# A nanobody against a drug:proton antiporter

The surface this nanobody covers runs from a helix, through a loop, onto neighbouring strands, mixing hydrophobic side chains with exposed backbone and charged groups. It belongs to a drug:proton antiporter from Pseudomonadota, possibly just one domain of it. None of these binders has been made or assayed, so structures and outcomes alike are computed.

Target sequence: MSHPTFVLLYVDSPARSEKFYTKLLGTPAIESSPTFALFALQPGLMLGLWQRDGVEPAASAPAGGNELAFAVENNEAVLATDPDGHRLRVFAPAK

Starting nanobody: QVQLVESGGGLVQAGDSLRLACAASGITGYIIEMGWFRQAPGKEREYIARINLLINRAYYADSVKGRYTISRDNAKNTAYLQMNSLKPEDTANYYCAADTLSGGATYGDDFLYWGQGTQVTVSS

Predicted starting complex, target first:
């Protein structure tokens, strides 16, 4: 089994983000701490929610600049914004 | 507002298979998760299965794992529950449930929208 890839989002409060992503993804976090929450998106791909103030080296980007986009059958929409301003989007891939 | 209608229930023999469908309509927003629950007479409602529609991942209660499969129709707002190797203990009223982000539900809460149920009876 190969090592997973992690995509990390900077967040103000991992606990608040954990609650949001638990609902969004329908599953509890794999790991949870005051500074970090971890979710599996698919085999080998992890989403980490990392407390911005504790990041080393120090975070160089503002919170909320990223999107998570989910490919779906017949929809294109921004569904929501997470607690830090990251957009949650659905889109239909080109056919 | 979201309406959920179950179908496909009926009377079958032990060992048979049955496929339930749940059609969603009146959707305002995106349904992010659908699930199936059941309730036998005199018992509390039991979680069976759910599927997250963003990451397309299914989850099952231990009581049905390996026998039931939840799926969805990519062209419709419809979830299915394929039930194999049915036992008399599977006799129950089967309910479909759904969540949206705009519905406000959080993980660990009951689903926000519910169907009226379809009866499945398995004779020995």
């Amino acid at each position: 089994m190969s090592h997973p890839t992690f995509v990390l989002l900077y967040v103000d409060s991992p606990a608040r983000s954990e609650k949001f992503y638990t609902k969004l993804l329908g599953t509890p976090a794999i790991e949870s701490s005051p500074t970090f929450a971890l979710f599996a998106l698919q085999p080998g791909l992890m989403l980490g929610l990392w407390q911005r103030d504790g990041v080393e080296p120090a975070a160089s980007a503002p919170a909320g600049g990223n999107e998570l986009a989910f490919a779906v059958e017949n929809n294109e929409a921004v569904l929501a914004t997470d607690p830090d301003g990251h957009r949650l989007r659905v889109f239909a891939p080109a056919k | 507002q979201v309406q959920l209608v179950e179908s496909g229930g009926g009377l079958v023999q032990a060992g048979d298979s049955l496929r339930l469908a749940c059609a969603a309509s009146g959707i305002t927003g995106y349904i992010i998760e659908m699930g199936w629950f059941r309730q036998a007479p005199g018992k509390e409602r039991e979680y069976i299965a759910r599927i997250n529609l963003l990451i397309n991942r299914a989850y099952y209660a231990d009581s049905v794992k390996g026998r039931y499969t939840i799926s969805r129709d990519n062209a419709k707002n419809t979830a299915y529950l394929q039930m194999n190797s049915l036992k008399p203990e599977d006799t129950a009223n089967y309910y479909c449930a759904a969540d949206t982000l705009s519905g406000g539900a959080t993980y660990g809460d009951d689903f926000l929208y519910w169907g009226q149920g379809t009866q499945v009876t398995v004779s020995s």

Numbering is sequential along each chain and follows no antibody scheme. Each variant is built on and compared with the running best, initially the starting nanobody, and replacements carry forward only where stated.

## The hydrophobic patch and its rim

What happens when binder Ile55 goes to Phe and Leu101 to Glu? The pair is predicted to be severely damaging. Ile55 lies against target Leu25 and Phe70, and Leu101 against target Leu24, Leu79 and Ala80. The variant cannot be placed reliably. A bulky ring or a charge among nonpolar groups could each be responsible.

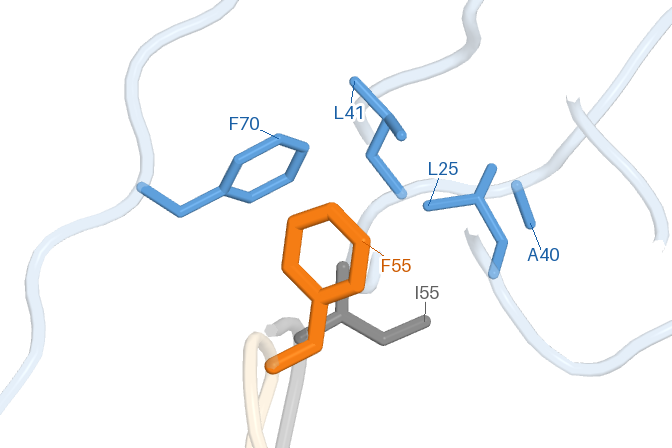
Binder Ile55 (gray) to Phe (orange), overlaid on the earlier pose, with target Leu25, Ala40, Leu41 and Phe70 in blue. Each close-up shows one of several predicted models, with close polar atoms joined by dashes; the discussion ignores those that don't recur across predictions.

How do binder Tyr59 to Ser and Asp99 to Ser fare? They are predicted to be neutral. Ser59 gives up the ring's contact with target Thr27, and binder Arg50 loses its hydrogen bond to the target Gly26 backbone, so both seem dispensable here. Neither residue at 99 engages the target consistently.

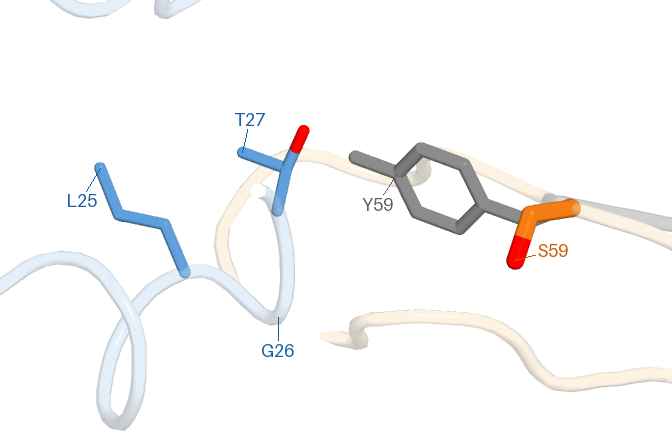
Binder Tyr59 to Ser, beside target Leu25, Gly26 and Thr27.

What follows from binder Tyr30 to Phe with Leu54 to Asp? The predicted effect is strongly negative. Tyr30 rests on target Val72, Leu79 and Val90, and Leu54 on target Leu24 and Phe70; the variant has no dependable binding orientation. Burying a carboxylate probably costs more than removing a hydroxyl.

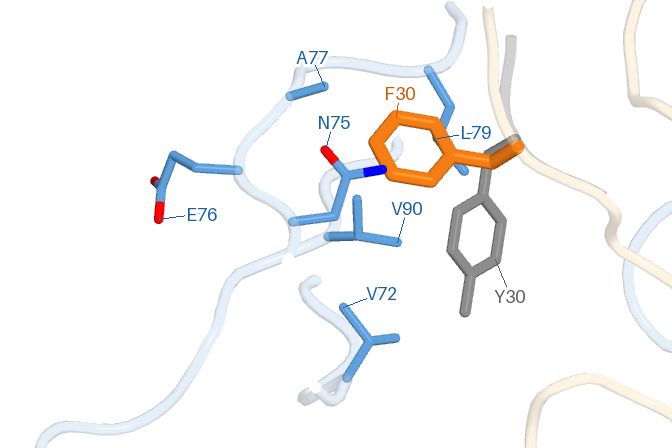
Binder Tyr30 to Phe, overlaid on the earlier pose, near target Val72, Leu79 and Val90.

What about binder Asp99 to Glu and Tyr107 to Asp? These are predicted to be tolerated. Glu99 only grazes target Lys23, while Asp107 gives up the tyrosine's contacts with target Thr22, Gly26, Thr27 and Pro28. Binder Leu101 also leaves target Leu79. Broad contact, it seems, need not contribute much.

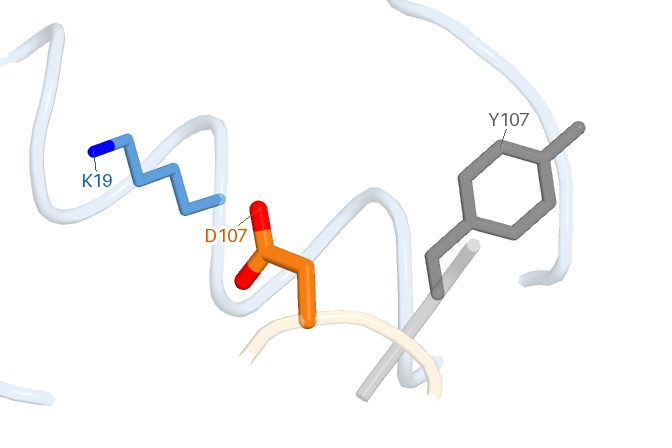
Binder Tyr107 to Asp near target Lys19, with the old binder overlaid on the new pose.

How does binder Tyr30 to Phe do alongside Ala105 to Pro? The variant is predicted to be neutral. Phe30 keeps the tyrosine's partners and adds target Asn75, while proline, like alanine, merely brushes target Lys23. This points to Asp54 as the cause of the earlier loss.

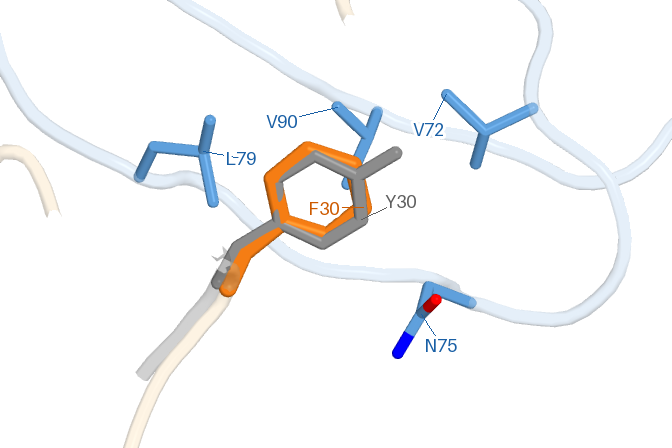
Binder Tyr30 to Phe, among target Val72, Asn75, Leu79 and Val90.

## The helix and the loop beyond it

What comes of binder Tyr59 to Arg and Ala105 to Trp? The pair is predicted to be beneficial, and both enter the running best. Trp105 spreads over target Phe20, Lys23 and Leu24, plausibly burying surface that alanine cannot reach. Arg59 takes over from binder Arg50 in bonding to the target Gly26 backbone, and the binder's Thr106 backbone gains a hydrogen bond to Lys23. Neither replacement can be credited alone.

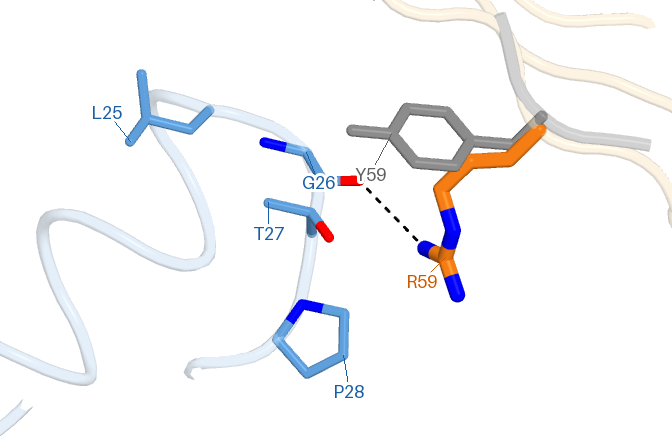
Binder Tyr59 to Arg, beside target Leu25, Gly26, Thr27 and Pro28.

What if binder Asn52 goes to Ile and Tyr107 to Leu? The variant is predicted to bind far worse, and its position is uncertain. Asn52 hydrogen-bonds to the backbone of target Leu24 and Leu25, which isoleucine's side chain cannot do. Tyr107, now against target Lys19, was replaceable earlier, so suspicion falls on position 52.

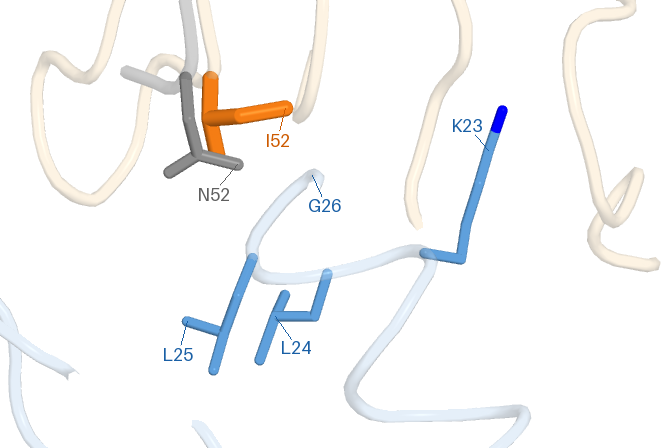
Binder Asn52 to Ile, with target Lys23, Leu24, Leu25 and Gly26.

Where do binder Leu54 to Met and Tyr107 to His lead? They are predicted to be deleterious. Met54 retains target Leu24 and Phe70 and adds Leu79, while His107 trades target Lys19 for Thr22. Binder Thr106 loses its backbone bond to target Lys23; that loss, or methionine's flexibility, may outweigh the added contact.

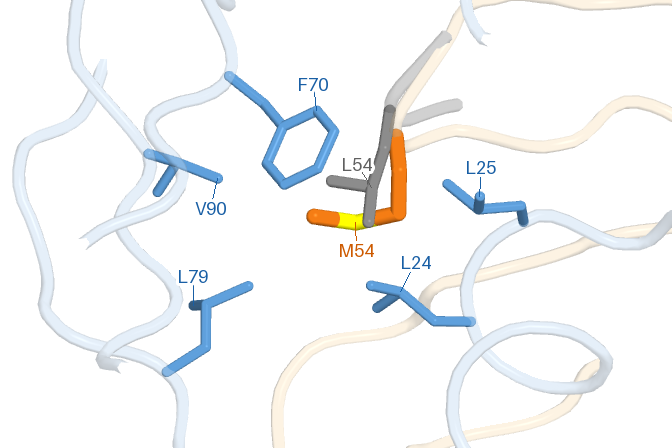
Binder Leu54 to Met, among target Leu24, Phe70 and Leu79.

What is the effect of binder Asn52 to Gly with Asp99 to Glu? The predicted effect is strongly negative. Gly52 only skims target Leu25 and Gly26, without asparagine's hydrogen bonds. Asp99 by now forms a salt bridge with target Lys23, whereas Glu99 merely lies against it, and binder Thr106 loses its bond to that lysine too. Any of these losses could contribute.

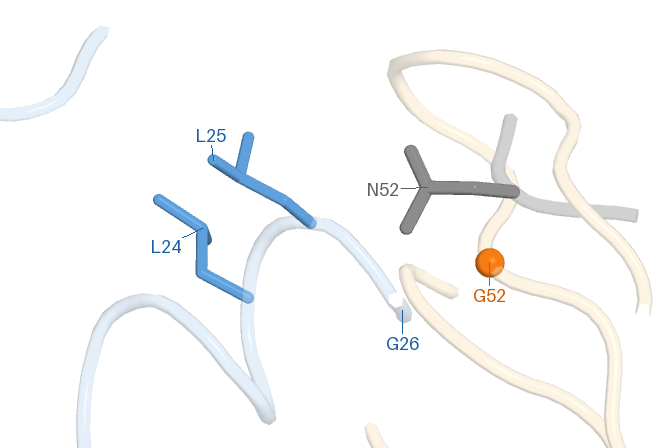
Binder Asn52 to Gly, beside target Leu24, Leu25 and Gly26.

How do binder Thr106 to Glu and Leu112 to Asp compare? They are predicted to be advantageous, and both join the running best. Glu106 forms a salt bridge with target Arg16, and the backbone bond to target Lys23 passes from binder position 106 to Gly104. Asp112 lightly meets Lys23, where leucine had no lasting contact. Binder Trp105 also gains target Arg16 and Lys19. Acids plausibly suit this basic helix face, though their separate contributions are unknown.

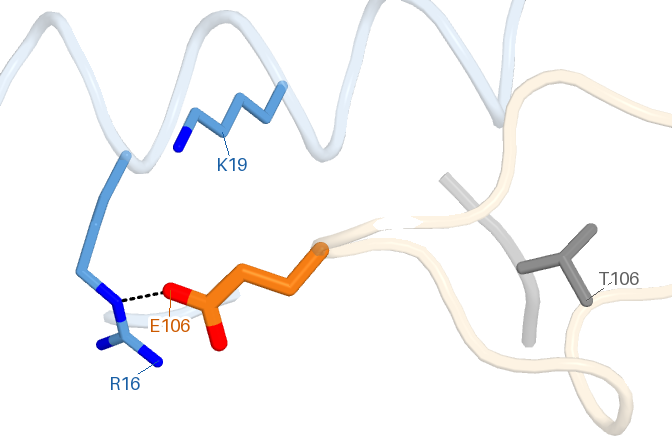
Binder Thr106 to Glu near target Arg16 and Lys19, with the old binder overlaid on the new pose.

What results from binder Glu33 to Asp and Gly104 to Lys? The variant is predicted to bind worse. Glu33 grazes target Leu25 and Gly26, and the shorter Asp33 only Gly26. Lys104 loses glycine's backbone bond to target Lys23, and binder Arg59 shifts its hydrogen bond from target Gly26 to Thr27. Either replacement might be responsible.

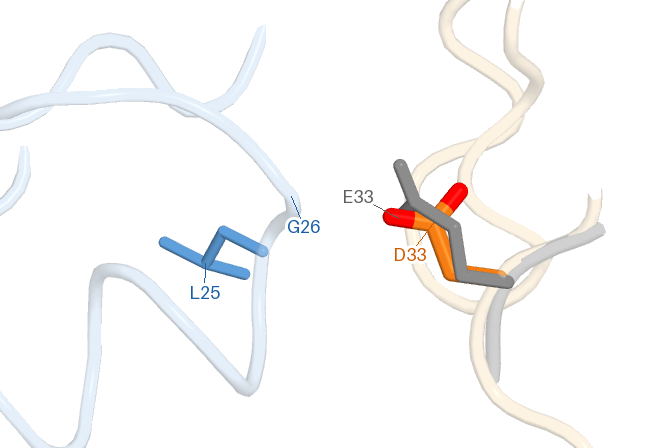
Binder Glu33 to Asp, near target Leu25 and Gly26.

And if binder Gly104 to Lys comes with Arg50 to Asn? This pair is predicted to be neutral. Position 104 again loses its bond, but Asn50 hydrogen-bonds to the target Gly26 backbone, which Arg50 hardly reached, standing in for binder Arg59. Either Asp33 caused the previous decline or Asn50 compensates here.

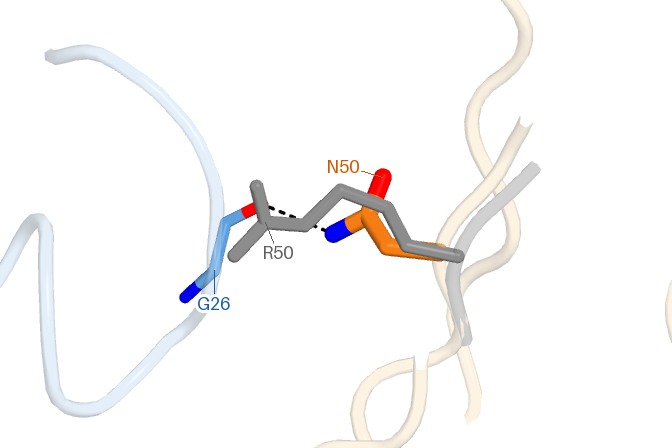
Binder Arg50 to Asn, next to target Gly26.

## The strands and the helix face

What do binder Tyr30 to Phe and Ser102 to Arg bring? They are predicted to be tolerated, without gain. Either ring covers target Val72, Asn75, Leu79 and Val90, again suggesting that the hydroxyl is unnecessary. Position 102 finds no stable partner as serine or arginine.

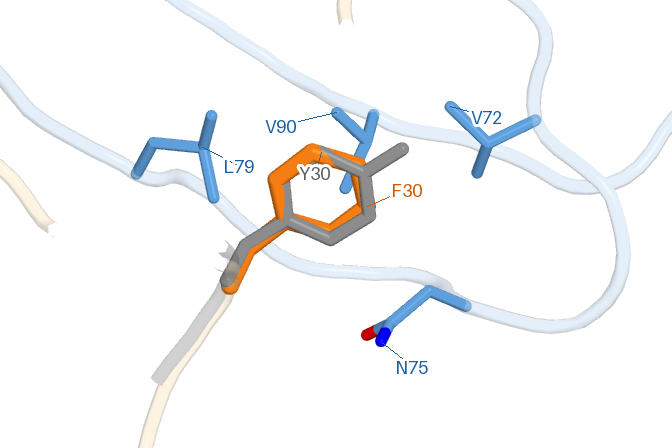
Binder Tyr30 to Phe, facing target Val72, Asn75, Leu79 and Val90.

How does the binder respond to Ile32 to Trp and Trp105 to Gln? The pair is predicted to be highly damaging, and no trustworthy complex emerges. Ile32 sits against target Leu24, where tryptophan may be too large. Trp105 spans target Arg16, Lys19, Phe20, Lys23 and Pro83, which a smaller, polar glutamine probably cannot match.

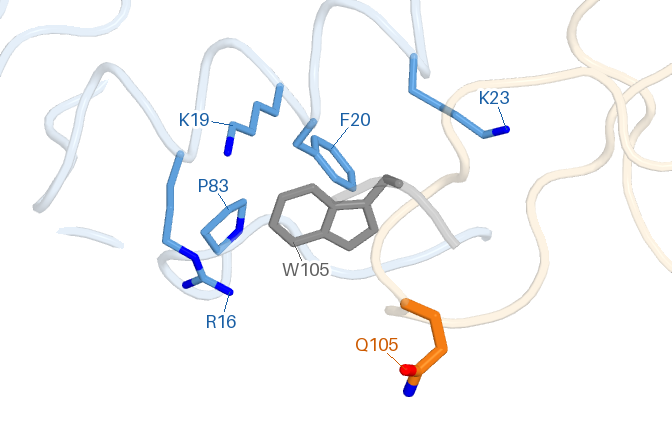
Binder Trp105 to Gln, overlaid on the earlier pose, with target Arg16, Lys19, Phe20, Lys23 and Pro83.

What happens with binder Tyr30 to Leu and Gly108 to Thr? The variant is predicted to be neutral. Of the ring's partners, Leu30 keeps only target Val90. Thr108 hydrogen-bonds to target Lys23, which Gly108 only brushed, while binder Gly104 loses its bond there. Binder Leu54 and Ile55 gain target Val90 and Leu41 respectively, so gains may balance losses.

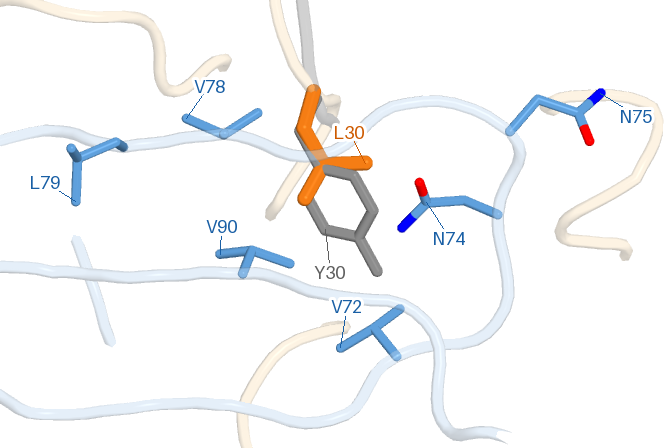
Binder Tyr30 to Leu, near target Val72, Asn75, Leu79 and Val90.

And with binder Tyr30 to Asn and Leu101 to Val? These are predicted to be strongly deleterious. Asn30 retains just a faint contact with target Leu79, while position 101 moves from target Lys23 to Leu79. Binder Arg57 and Gly104 lose hydrogen bonds to target Leu41 and Lys23 respectively. Since phenylalanine and leucine are tolerated at 30, lost hydrophobic cover is a likely cause, though Val101 may contribute.

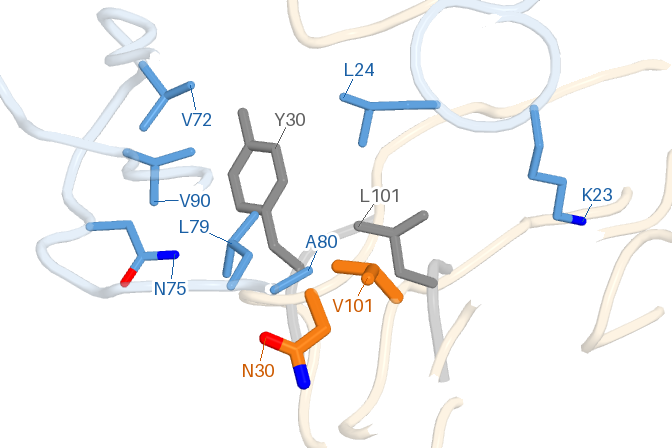
Binder Tyr30 to Asn and Leu101 to Val, with target Lys23, Val72, Leu79 and Val90.

## Around CDR2

What follows from binder Ile55 to Thr and Arg59 to Tyr? The predicted effect is negative. Ile55 nestles against target Leu25 and Phe70, which the smaller, more polar threonine scarcely reaches. Tyr59 keeps contact with target Thr27 but lacks arginine's bond to the Gly26 backbone. Both losses may matter.

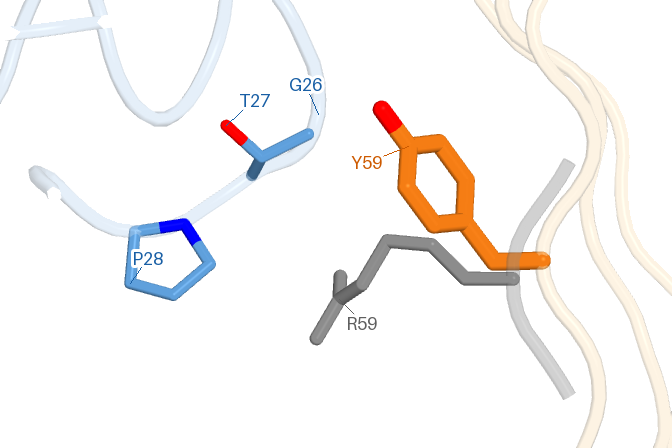
Binder Arg59 to Tyr, beside target Gly26, Thr27 and Pro28.

How do binder Asn52 to Tyr and Glu106 to Lys fare? The variant is predicted to bind far worse. Tyr52 leans on target Leu25 and Gly26 without asparagine's hydrogen bonds, and binder Ile32 and Ile55 lose target Leu24 and Phe70 respectively. Lys106 forfeits the salt bridge to target Arg16 and only grazes Lys23. A new bridge from binder Glu33 to Lys23 apparently cannot compensate.

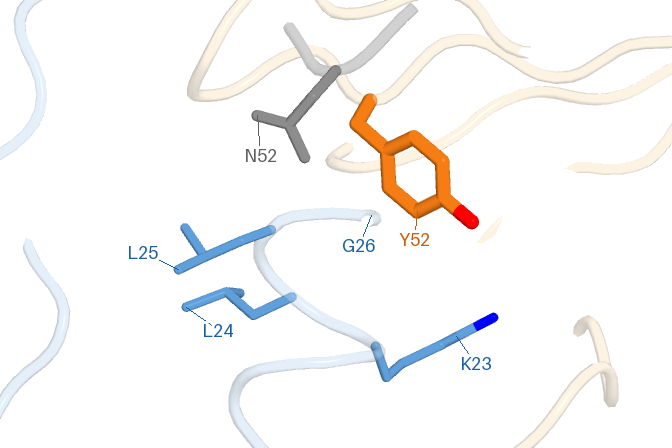
Binder Asn52 to Tyr, with target Lys23, Leu24, Leu25 and Gly26.

## The whole interface

The overall best design carries Tyr59 to Arg, Ala105 to Trp, Thr106 to Glu and Leu112 to Asp. It is predicted to bind far better than the start, with moderate confidence in the modelled interface.

Final nanobody: QVQLVESGGGLVQAGDSLRLACAASGITGYIIEMGWFRQAPGKEREYIARINLLINRARYADSVKGRYTISRDNAKNTAYLQMNSLKPEDTANYYCAADTLSGGWEYGDDFDYWGQGTQVTVSS

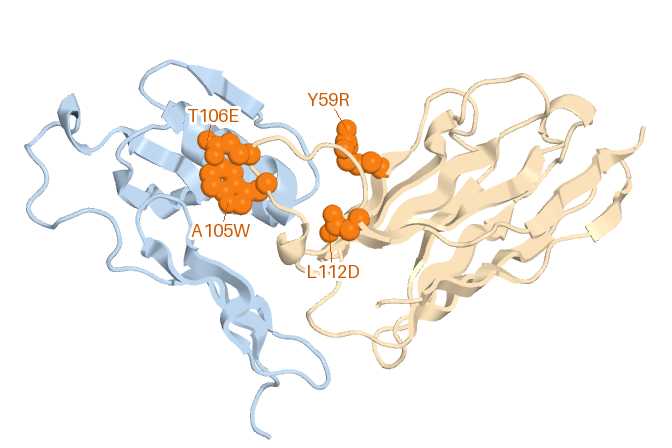
The final complex, with the target pale blue, the binder pale orange and side chains that differ from the start as orange spheres.

The predictions favor hydrophobic cover over target Leu24, Leu25, Phe70, Leu79 and Val90: a ring or leucine at binder position 30, with Ile32, Leu54 and Ile55. They also favor hydrogen bonds to the exposed target backbone, from binder Asn52, Arg57 and Arg59. Every variant replacing Asn52 fares far worse, although each carries a second replacement. On the helix, the favored combination is a broad aromatic at binder position 105 with nearby acids, Glu106 facing target Arg16 and Asp99 and Asp112 near target Lys23.

Because replacements come in pairs, these individual preferences remain inferences. The predictions argue against polar or charged groups in the hydrophobic patch, large rings at binder positions 32 and 55, losing Asn52 or Trp105, and a positive charge at 106.